# Substitutions in a minibinder against a bacterial response regulator

The target was a bacterial response regulator with CheY-like receiver, AAA-type ATPase and DNA-binding domains.

Target sequence, possibly a single domain: MKLEAKGLSLRGHTVLVVEDDVTLRTLLVDILIELGAHACGFGNAEDALIHLLENHGNCSLIIADHGVPGTLKGVEFLQMVGEKWPDIPTILTSGFQLESLGEGLSSEFLFKPWSVEELTATIAKALVRKPGITQQDVDQHPA

Starting binder: SRDAILAKEFREIIKIYKSMIRSVIEDYKENGGEESEEETKLKISILKNQLRPIIWKFLKLIR

The predicted pose of the binder on its target:
């Protein structure tokens, strides 16, 4: 089956995946690679933070599961990312749709189980919000 | 660079806390009981609560 989304290419993008389930983490990374991304998978948020700090926040997108083990849950991790690197778009994944999950978090949401189509649509939505390539750049073409 | 040194220190601190939590879990596996299980959960919670503000500190120090 062709994993390319209609019109979505992640060529030139670095995407971090934070997911403790090895099977799901591998699936997410494989889908992102099929879309052209350089994808890095982590089993916990602390290792992803180390990577971000060592790479100076050089990252196009972060997809994080809320239920990851360790000190930080996904919402806490993405709150820290939003404080330190507000320009990085994020997606929070969760097994259940809870009304208060991620309240106040500037993130897209993707609920399990998701299809490849739902994943790619959510990625596209998150990337439109990226401030480095924003509606402001489009709006700065007036006469 | 300053930020590279701080990131390395952050990595080492994370390693230390992961090791401490792992040690608490291993002690429980060898000597566990119901009271020991709750004591184990408390020890882990204390370590996590110590680590969380340290994480925030390094996020603020590193540019």
């Amino acid at each position: 089956m062709k994993l390319e989304a209609k019109g979505l290419s992640l060529r030139g993008h670095t995407v971090l995946v934070v997911e403790d389930d090895v099977t799901l983490r591998t699936l997410l990374v494989d889908i992102l690679i099929e879309l052209g991304a350089h994808a890095c998978g982590f089993g916990n948020a602390e290792d992803a933070l180390i990577h971000l700090l060592e790479n100076h926040g050089n990252c196009s997108l972060i997809i994080a599961d809320h239920g990851v083990p360790g000190t930080l849950k996904g919402v806490e991790f993405l709150q820290m990312v939003g404080e330190k690197w507000p320009d990085i778009p994020t997606i929070l994944t969760s097994g259940f749709q809870l009304e208060s999950l991620g309240e106040g978090l500037s993130s897209e949401f993707l609920f399990k189980p998701w299809s490849v189509e739902e994943l790619t649509a959510t990625i596209a939505k998150a990337l439109v919000r990226k401030p480095g390539i924003t509606q402001q750049d489009v709006d700065q073409h007036p006469a | 660079s300053r930020d590279a040194i701080l990131a390395k220190e952050f990595r080492e601190i994370i390693k230390i806390y992961k090791s401490m939590i792992r040690s608490v879990i291993e002690d429980y596996k060898e000597n566990g009981g119901e009271e020991s299980e709750e004591e184990t959960k408390l020890k882990i919670s204390i370590l996590k609560n110590q680590l969380r503000p340290i994480i925030w500190k390094f996020l603020k120090l590193i540019r």

All structures and outcomes here were computed, so read them as plausible predictions that no experiment has checked.

## K18→D + R63→N

K18→D + R63→N came out behind the starting design in the prediction. In the binder's first helix, K18 had formed a salt bridge with target D47, whereas aspartate found no stable partner, probably because like charges repel. At the binder's tail, R63 had only grazed target K84, and asparagine made a backbone hydrogen bond to target H56.

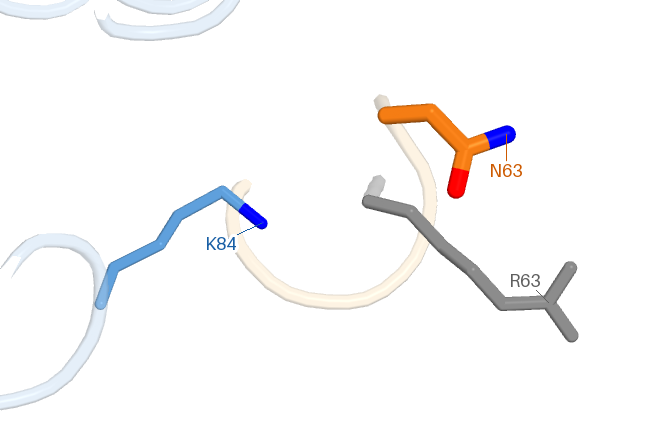
R63→N near target K84, with the old side chain gray, the new one orange and target residues blue. Dashes in these pictures mark polar contacts in a single prediction; the description keeps to bonds found in a majority of the models.

## I62→V

I62→V was expected to give a weaker binder. In the binder's terminal loop, either residue rested against target L53 and made a backbone hydrogen bond to target K84. The contacts did not explain the loss, though the shorter valine may have covered L53 less fully.

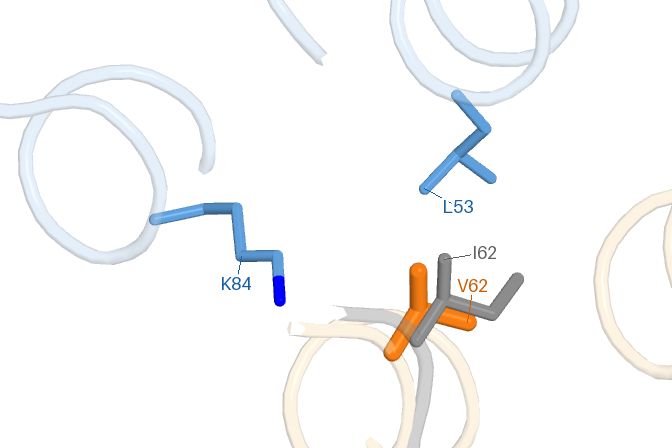
I62→V beside target L53 and K84.

## L51→A

L51→A, in the binder's second helix, was predicted to destabilize the complex. Alanine still touched target T71, as leucine had, but a methyl group presumably buried less surface there.

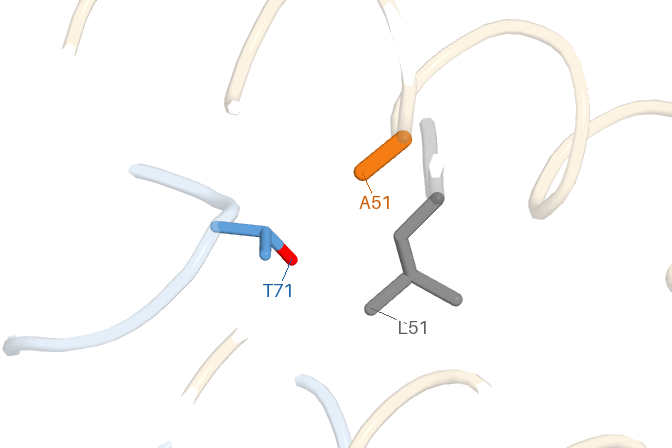
L51→A next to target T71.

## R52→F

With R52→F, the candidate came out far behind in the prediction. From the second helix, binder R52 had lain against target T71, hydrogen-bonded to its backbone and formed a salt bridge with target E76. A phenylalanine side chain can make neither polar interaction, which may be why this binder could not be placed reliably.

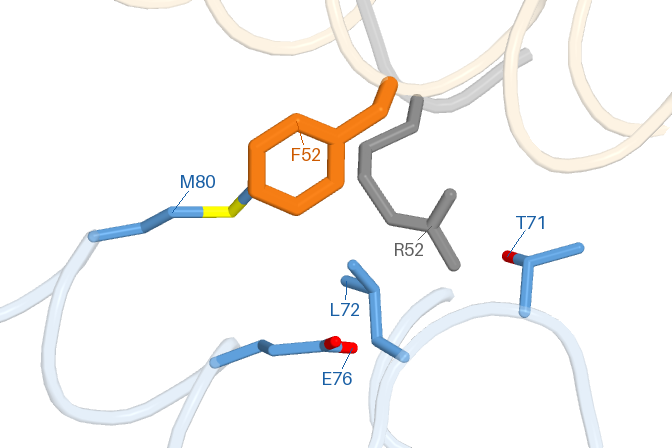
R52→F among target T71, L72, E76 and M80.

## F10→M + R11→L

F10→M + R11→L was expected to make a much weaker binder. In the first helix, binder F10 had covered target L49, I50 and L53, while binder R11 leaned on I50 and paired with target E54. No convincing binding mode remained. Losing the ring, the charge or both could have been responsible.

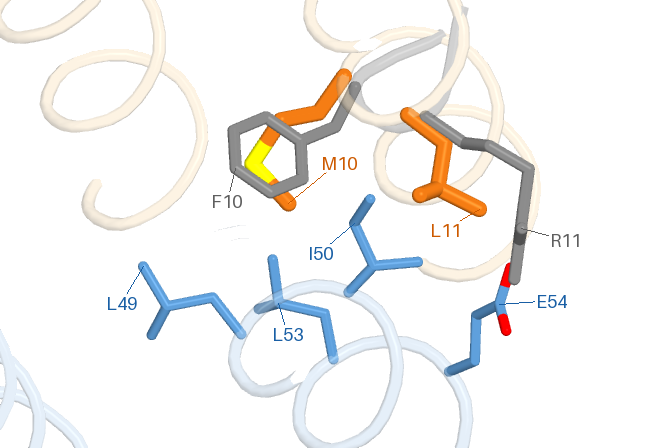
F10→M + R11→L overlaid on the earlier design's pose, with target L49, I50, L53 and E54.

## K48→L + I62→W

K48→L + I62→W was predicted to destabilize the complex severely. Binder K48, in the second helix, had contacted target loop residues G70 and T71 and hydrogen-bonded to the G70 backbone. Leucine's side chain cannot donate that bond, and tryptophan may have been too bulky where binder I62 met target L53. The docking became uncertain, and neither substitution could be singled out.

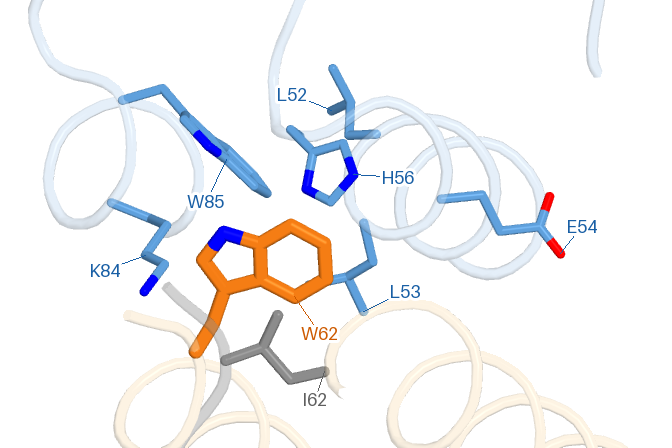
I62→W with target L53, E54, H56, K84 and W85.

## R11→D + R52→E

The prediction put R11→D + R52→E far behind, leaving the starting design as the current lead. These binder arginines had formed salt bridges with target E54 and E76, respectively. Reversing their charges likely set acid against acid on both helices, and no dependable complex emerged.

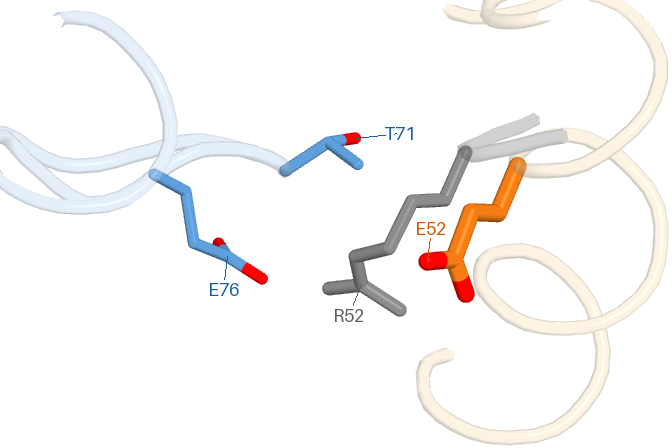
R52→E overlaid on the earlier design's pose, near target T71 and E76.

## R52→K

R52→K was expected to give a much stronger binder, and this candidate became the current lead. Lysine kept the packing against target T71 and the salt bridge with target E76, but lost arginine's hydrogen bond to the T71 backbone. Those contacts did not account for so large a gain. Perhaps the slimmer lysine fitted beside the target loop more easily while still supplying a positive charge. Subsequent candidates carried K52.

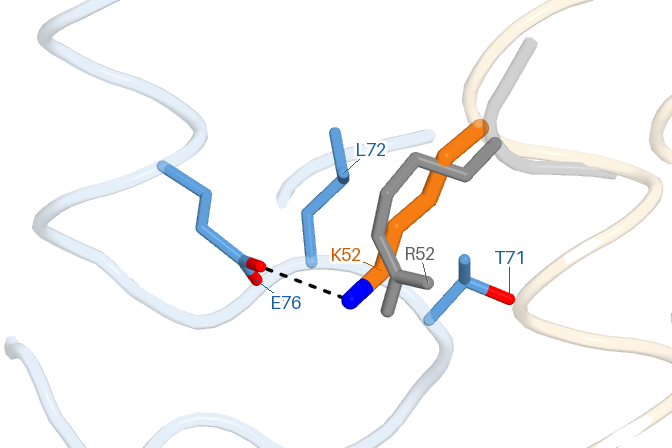
R52→K beside target T71, L72 and E76.

## F10→W + L51→V

F10→W + L51→V fell far behind the new lead in the prediction. Binder F10 had sat on target L49, I50 and L53, and binder L51 on target T71, but the candidate had no well-defined placement. Tryptophan may have crowded the hydrophobic patch, or the shorter, β-branched valine may have suited the second helix poorly.

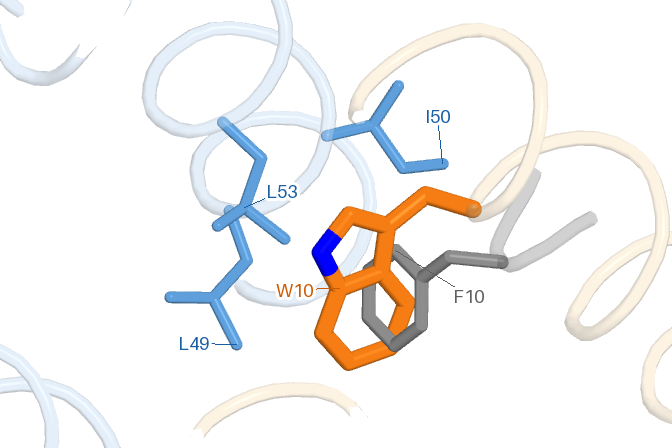
F10→W overlaid on the earlier design's pose, with target L49, I50 and L53.

## I14→F + L51→F

A much weaker binder was expected from I14→F + L51→F. Binder I14, in the first helix, had nestled against target E46 and I50, and binder L51 against target T71. Both positions stayed hydrophobic, yet the binding geometry became unreliable, suggesting that a rigid ring was the wrong shape for at least one.

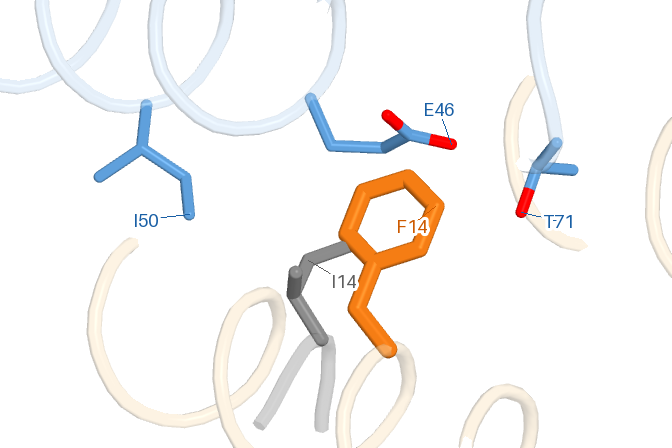
I14→F near target E46, I50 and T71.

## F10→Q

On its own, F10→Q was predicted to destabilize the complex greatly. It put a polar amide where the binder's phenyl ring had met target L49, I50 and L53, and no credible arrangement of the two proteins resulted. This isolated change suggested that the interface depended on good nonpolar coverage of that patch.

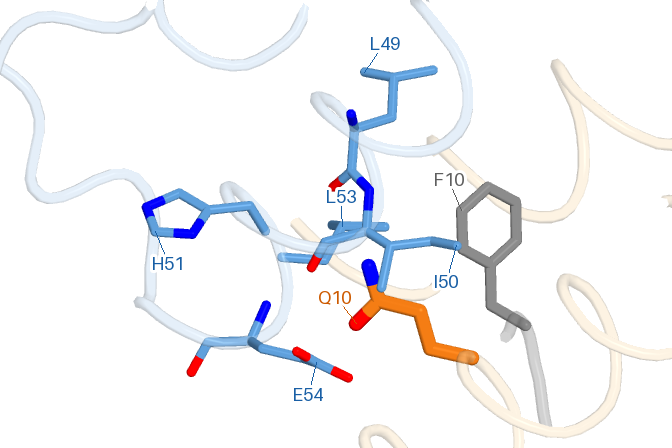
F10→Q overlaid on the earlier design's pose, with target L49, I50, H51, L53 and E54.

## R63→N

R63→N alone came out behind the current lead in the prediction. The binder's last residue only brushed target K84, whether it was arginine or asparagine, so the contacts offered no explanation. Losing positive charge near a fairly acidic target surface was one possible cause.

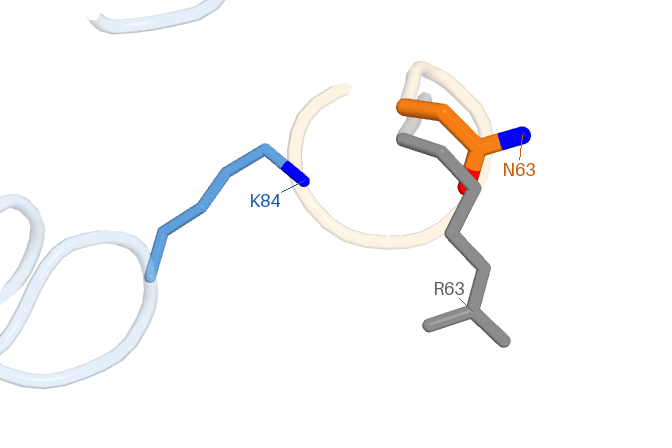
R63→N alongside target K84.

## L51→Y + K52→L

The candidate with L51→Y + K52→L was expected to be a far weaker binder. Both original residues had pressed against target T71, and binder K52 had also paired with target E76. Leucine removed that charge while tyrosine added bulk next door, and either could have left the binder without a settled position.

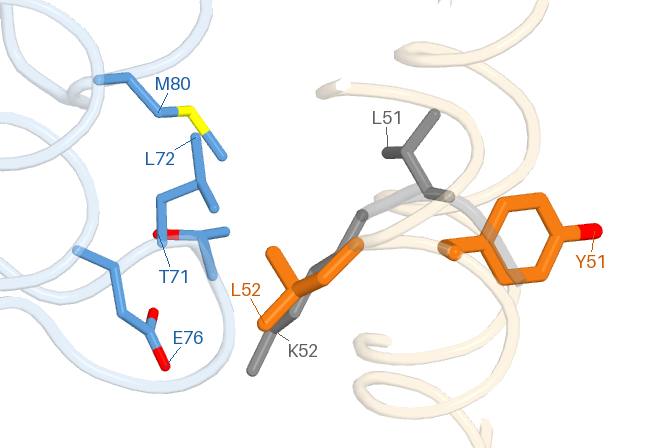
L51→Y + K52→L with target T71, L72, E76 and M80.

## L59→K

L59→K was predicted to destabilize the complex sharply. Late in the second helix, binder L59 had been tucked among target L53, M80 and W85, with a backbone hydrogen bond to target K84. Burying a charge among those nonpolar side chains was probably too costly, and no trustworthy bound structure emerged.

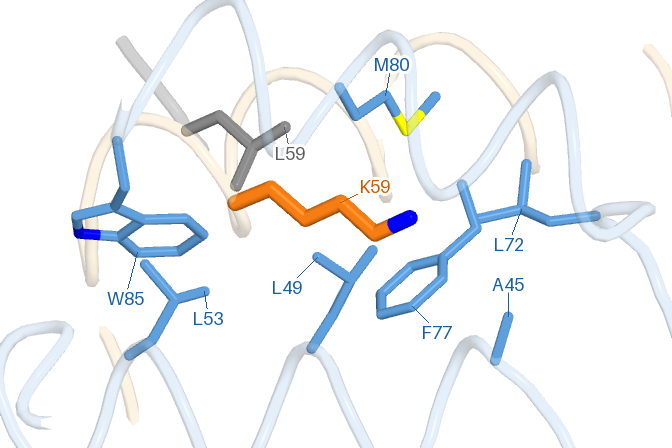
L59→K overlaid on the earlier design's pose, with target residues including L53, M80 and W85.

## L51→K + L59→A

L51→K + L59→A landed far behind in the prediction. Alanine would likely have underfilled the space between target L53, M80 and W85, while lysine brought a charge to the binder's contact with target T71. The complex was too uncertain to show new contacts, and the two effects could not be separated.

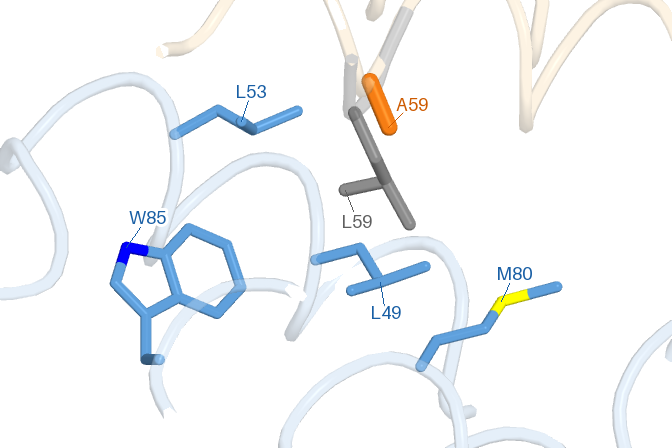
L59→A overlaid on the earlier design's pose, with target L49, L53, M80 and W85.

## I62→V in the K52 background

Made on the current lead, I62→V was expected to give a much weaker binder. Valine kept the contact with target L53 and the backbone hydrogen bond to target K84, and also packed against K84. Elsewhere, a hydrogen bond that the lead made between binder K18 and target N44 disappeared. The smaller residue may have shifted how the whole binder sat, since the local contacts did not explain the loss.

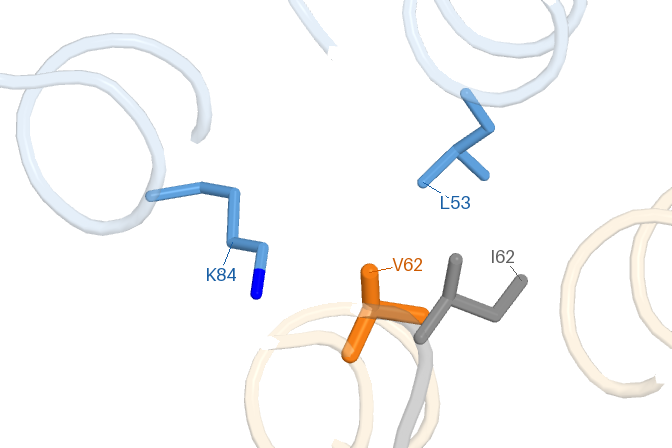
I62→V with target L53 and K84.

## F10→Y + I55→A

F10→Y + I55→A was predicted to destabilize the complex heavily. Tyrosine added a hydroxyl to the ring that had faced target L49, I50 and L53. In the second helix, alanine cut back binder I55, which had reached target L72 and M80. Either change could have spoiled the hydrophobic packing, and the binder's placement was left in doubt.

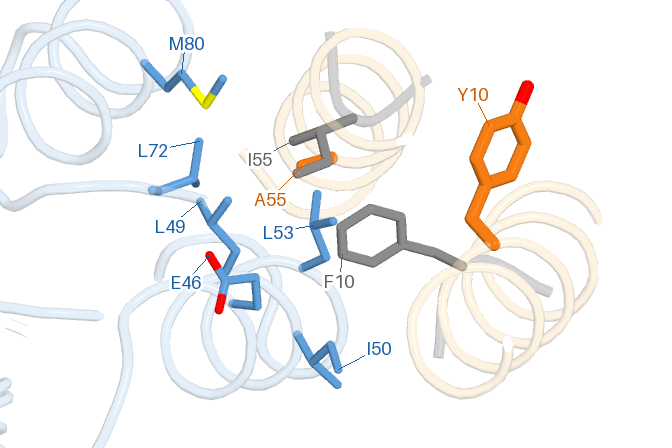
F10→Y + I55→A overlaid on the earlier design's pose, with target L49, I50, L53, L72 and M80.

## A7→V + K18→R

A7→V + K18→R came out ahead in the prediction, and both substitutions were kept. In the first helix, binder A7 had scarcely reached target E54, whereas valine packed against both L53 and E54. Binder R18 retained lysine's hydrogen bond to target N44 and salt bridge with target D47. Meanwhile, binder F10 lost contact with target L49, and binder I14 with target I50. Valine's added packing or arginine's broader charged group may have outweighed those losses, but neither was tested alone.

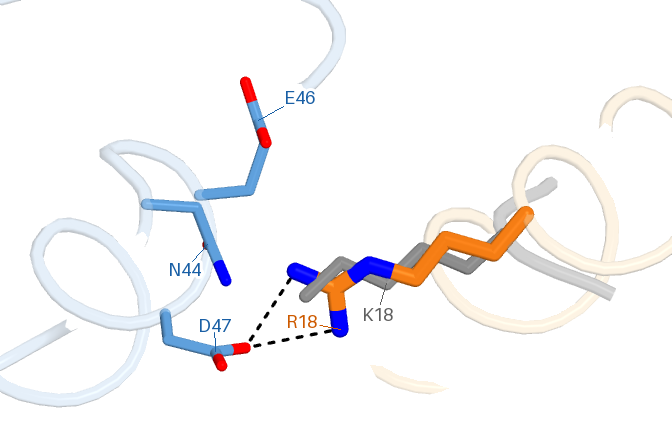
K18→R beside target N44, E46 and D47.

## What this target wants from a binder

The best design overall carried A7→V + K18→R + R52→K and was expected to be a much stronger binder than the starting design.

Final binder: SRDAILVKEFREIIKIYRSMIRSVIEDYKENGGEESEEETKLKISILKNQLKPIIWKFLKLIR

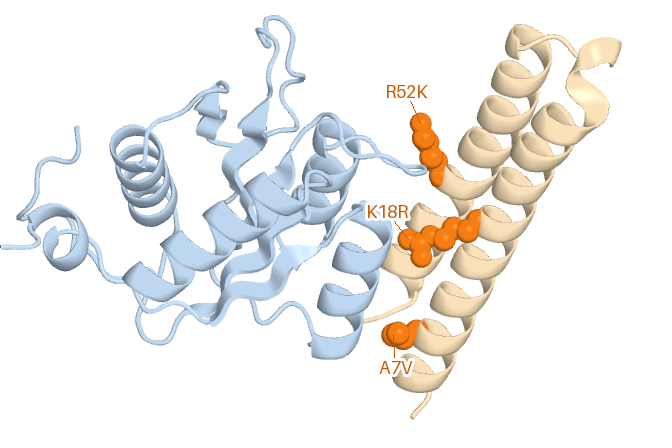
The final complex, with the target pale blue, the binder pale orange and side chains that differ from the start as orange spheres.

The predictions favored a closely fitted hydrophobic center. Binder F10 covered target I50 and L53, and binder L59 sat against target L53 and M80. Binder I55 and W56 also met target M80, while binder V7 and I62 added packing around target L53. Binder I14 rested on target E46, and binder L51 on target T71.

Around that center, the predictions favored positive side chains: binder R11 opposite target E54, binder R18 opposite target D47, and binder K52 opposite target E76, where lysine did far better than arginine. Binder K48 hydrogen-bonded to the backbone of target G70.

Single substitutions argued against a polar residue at binder position 10, a charge at 59, phenylalanine at 52, shorter side chains at 51 or 62, and asparagine in place of R63. Acids facing the target's acids and bulkier aromatics at binder positions 10, 14, 51 or 62 were also disfavored, although that evidence came only from paired substitutions.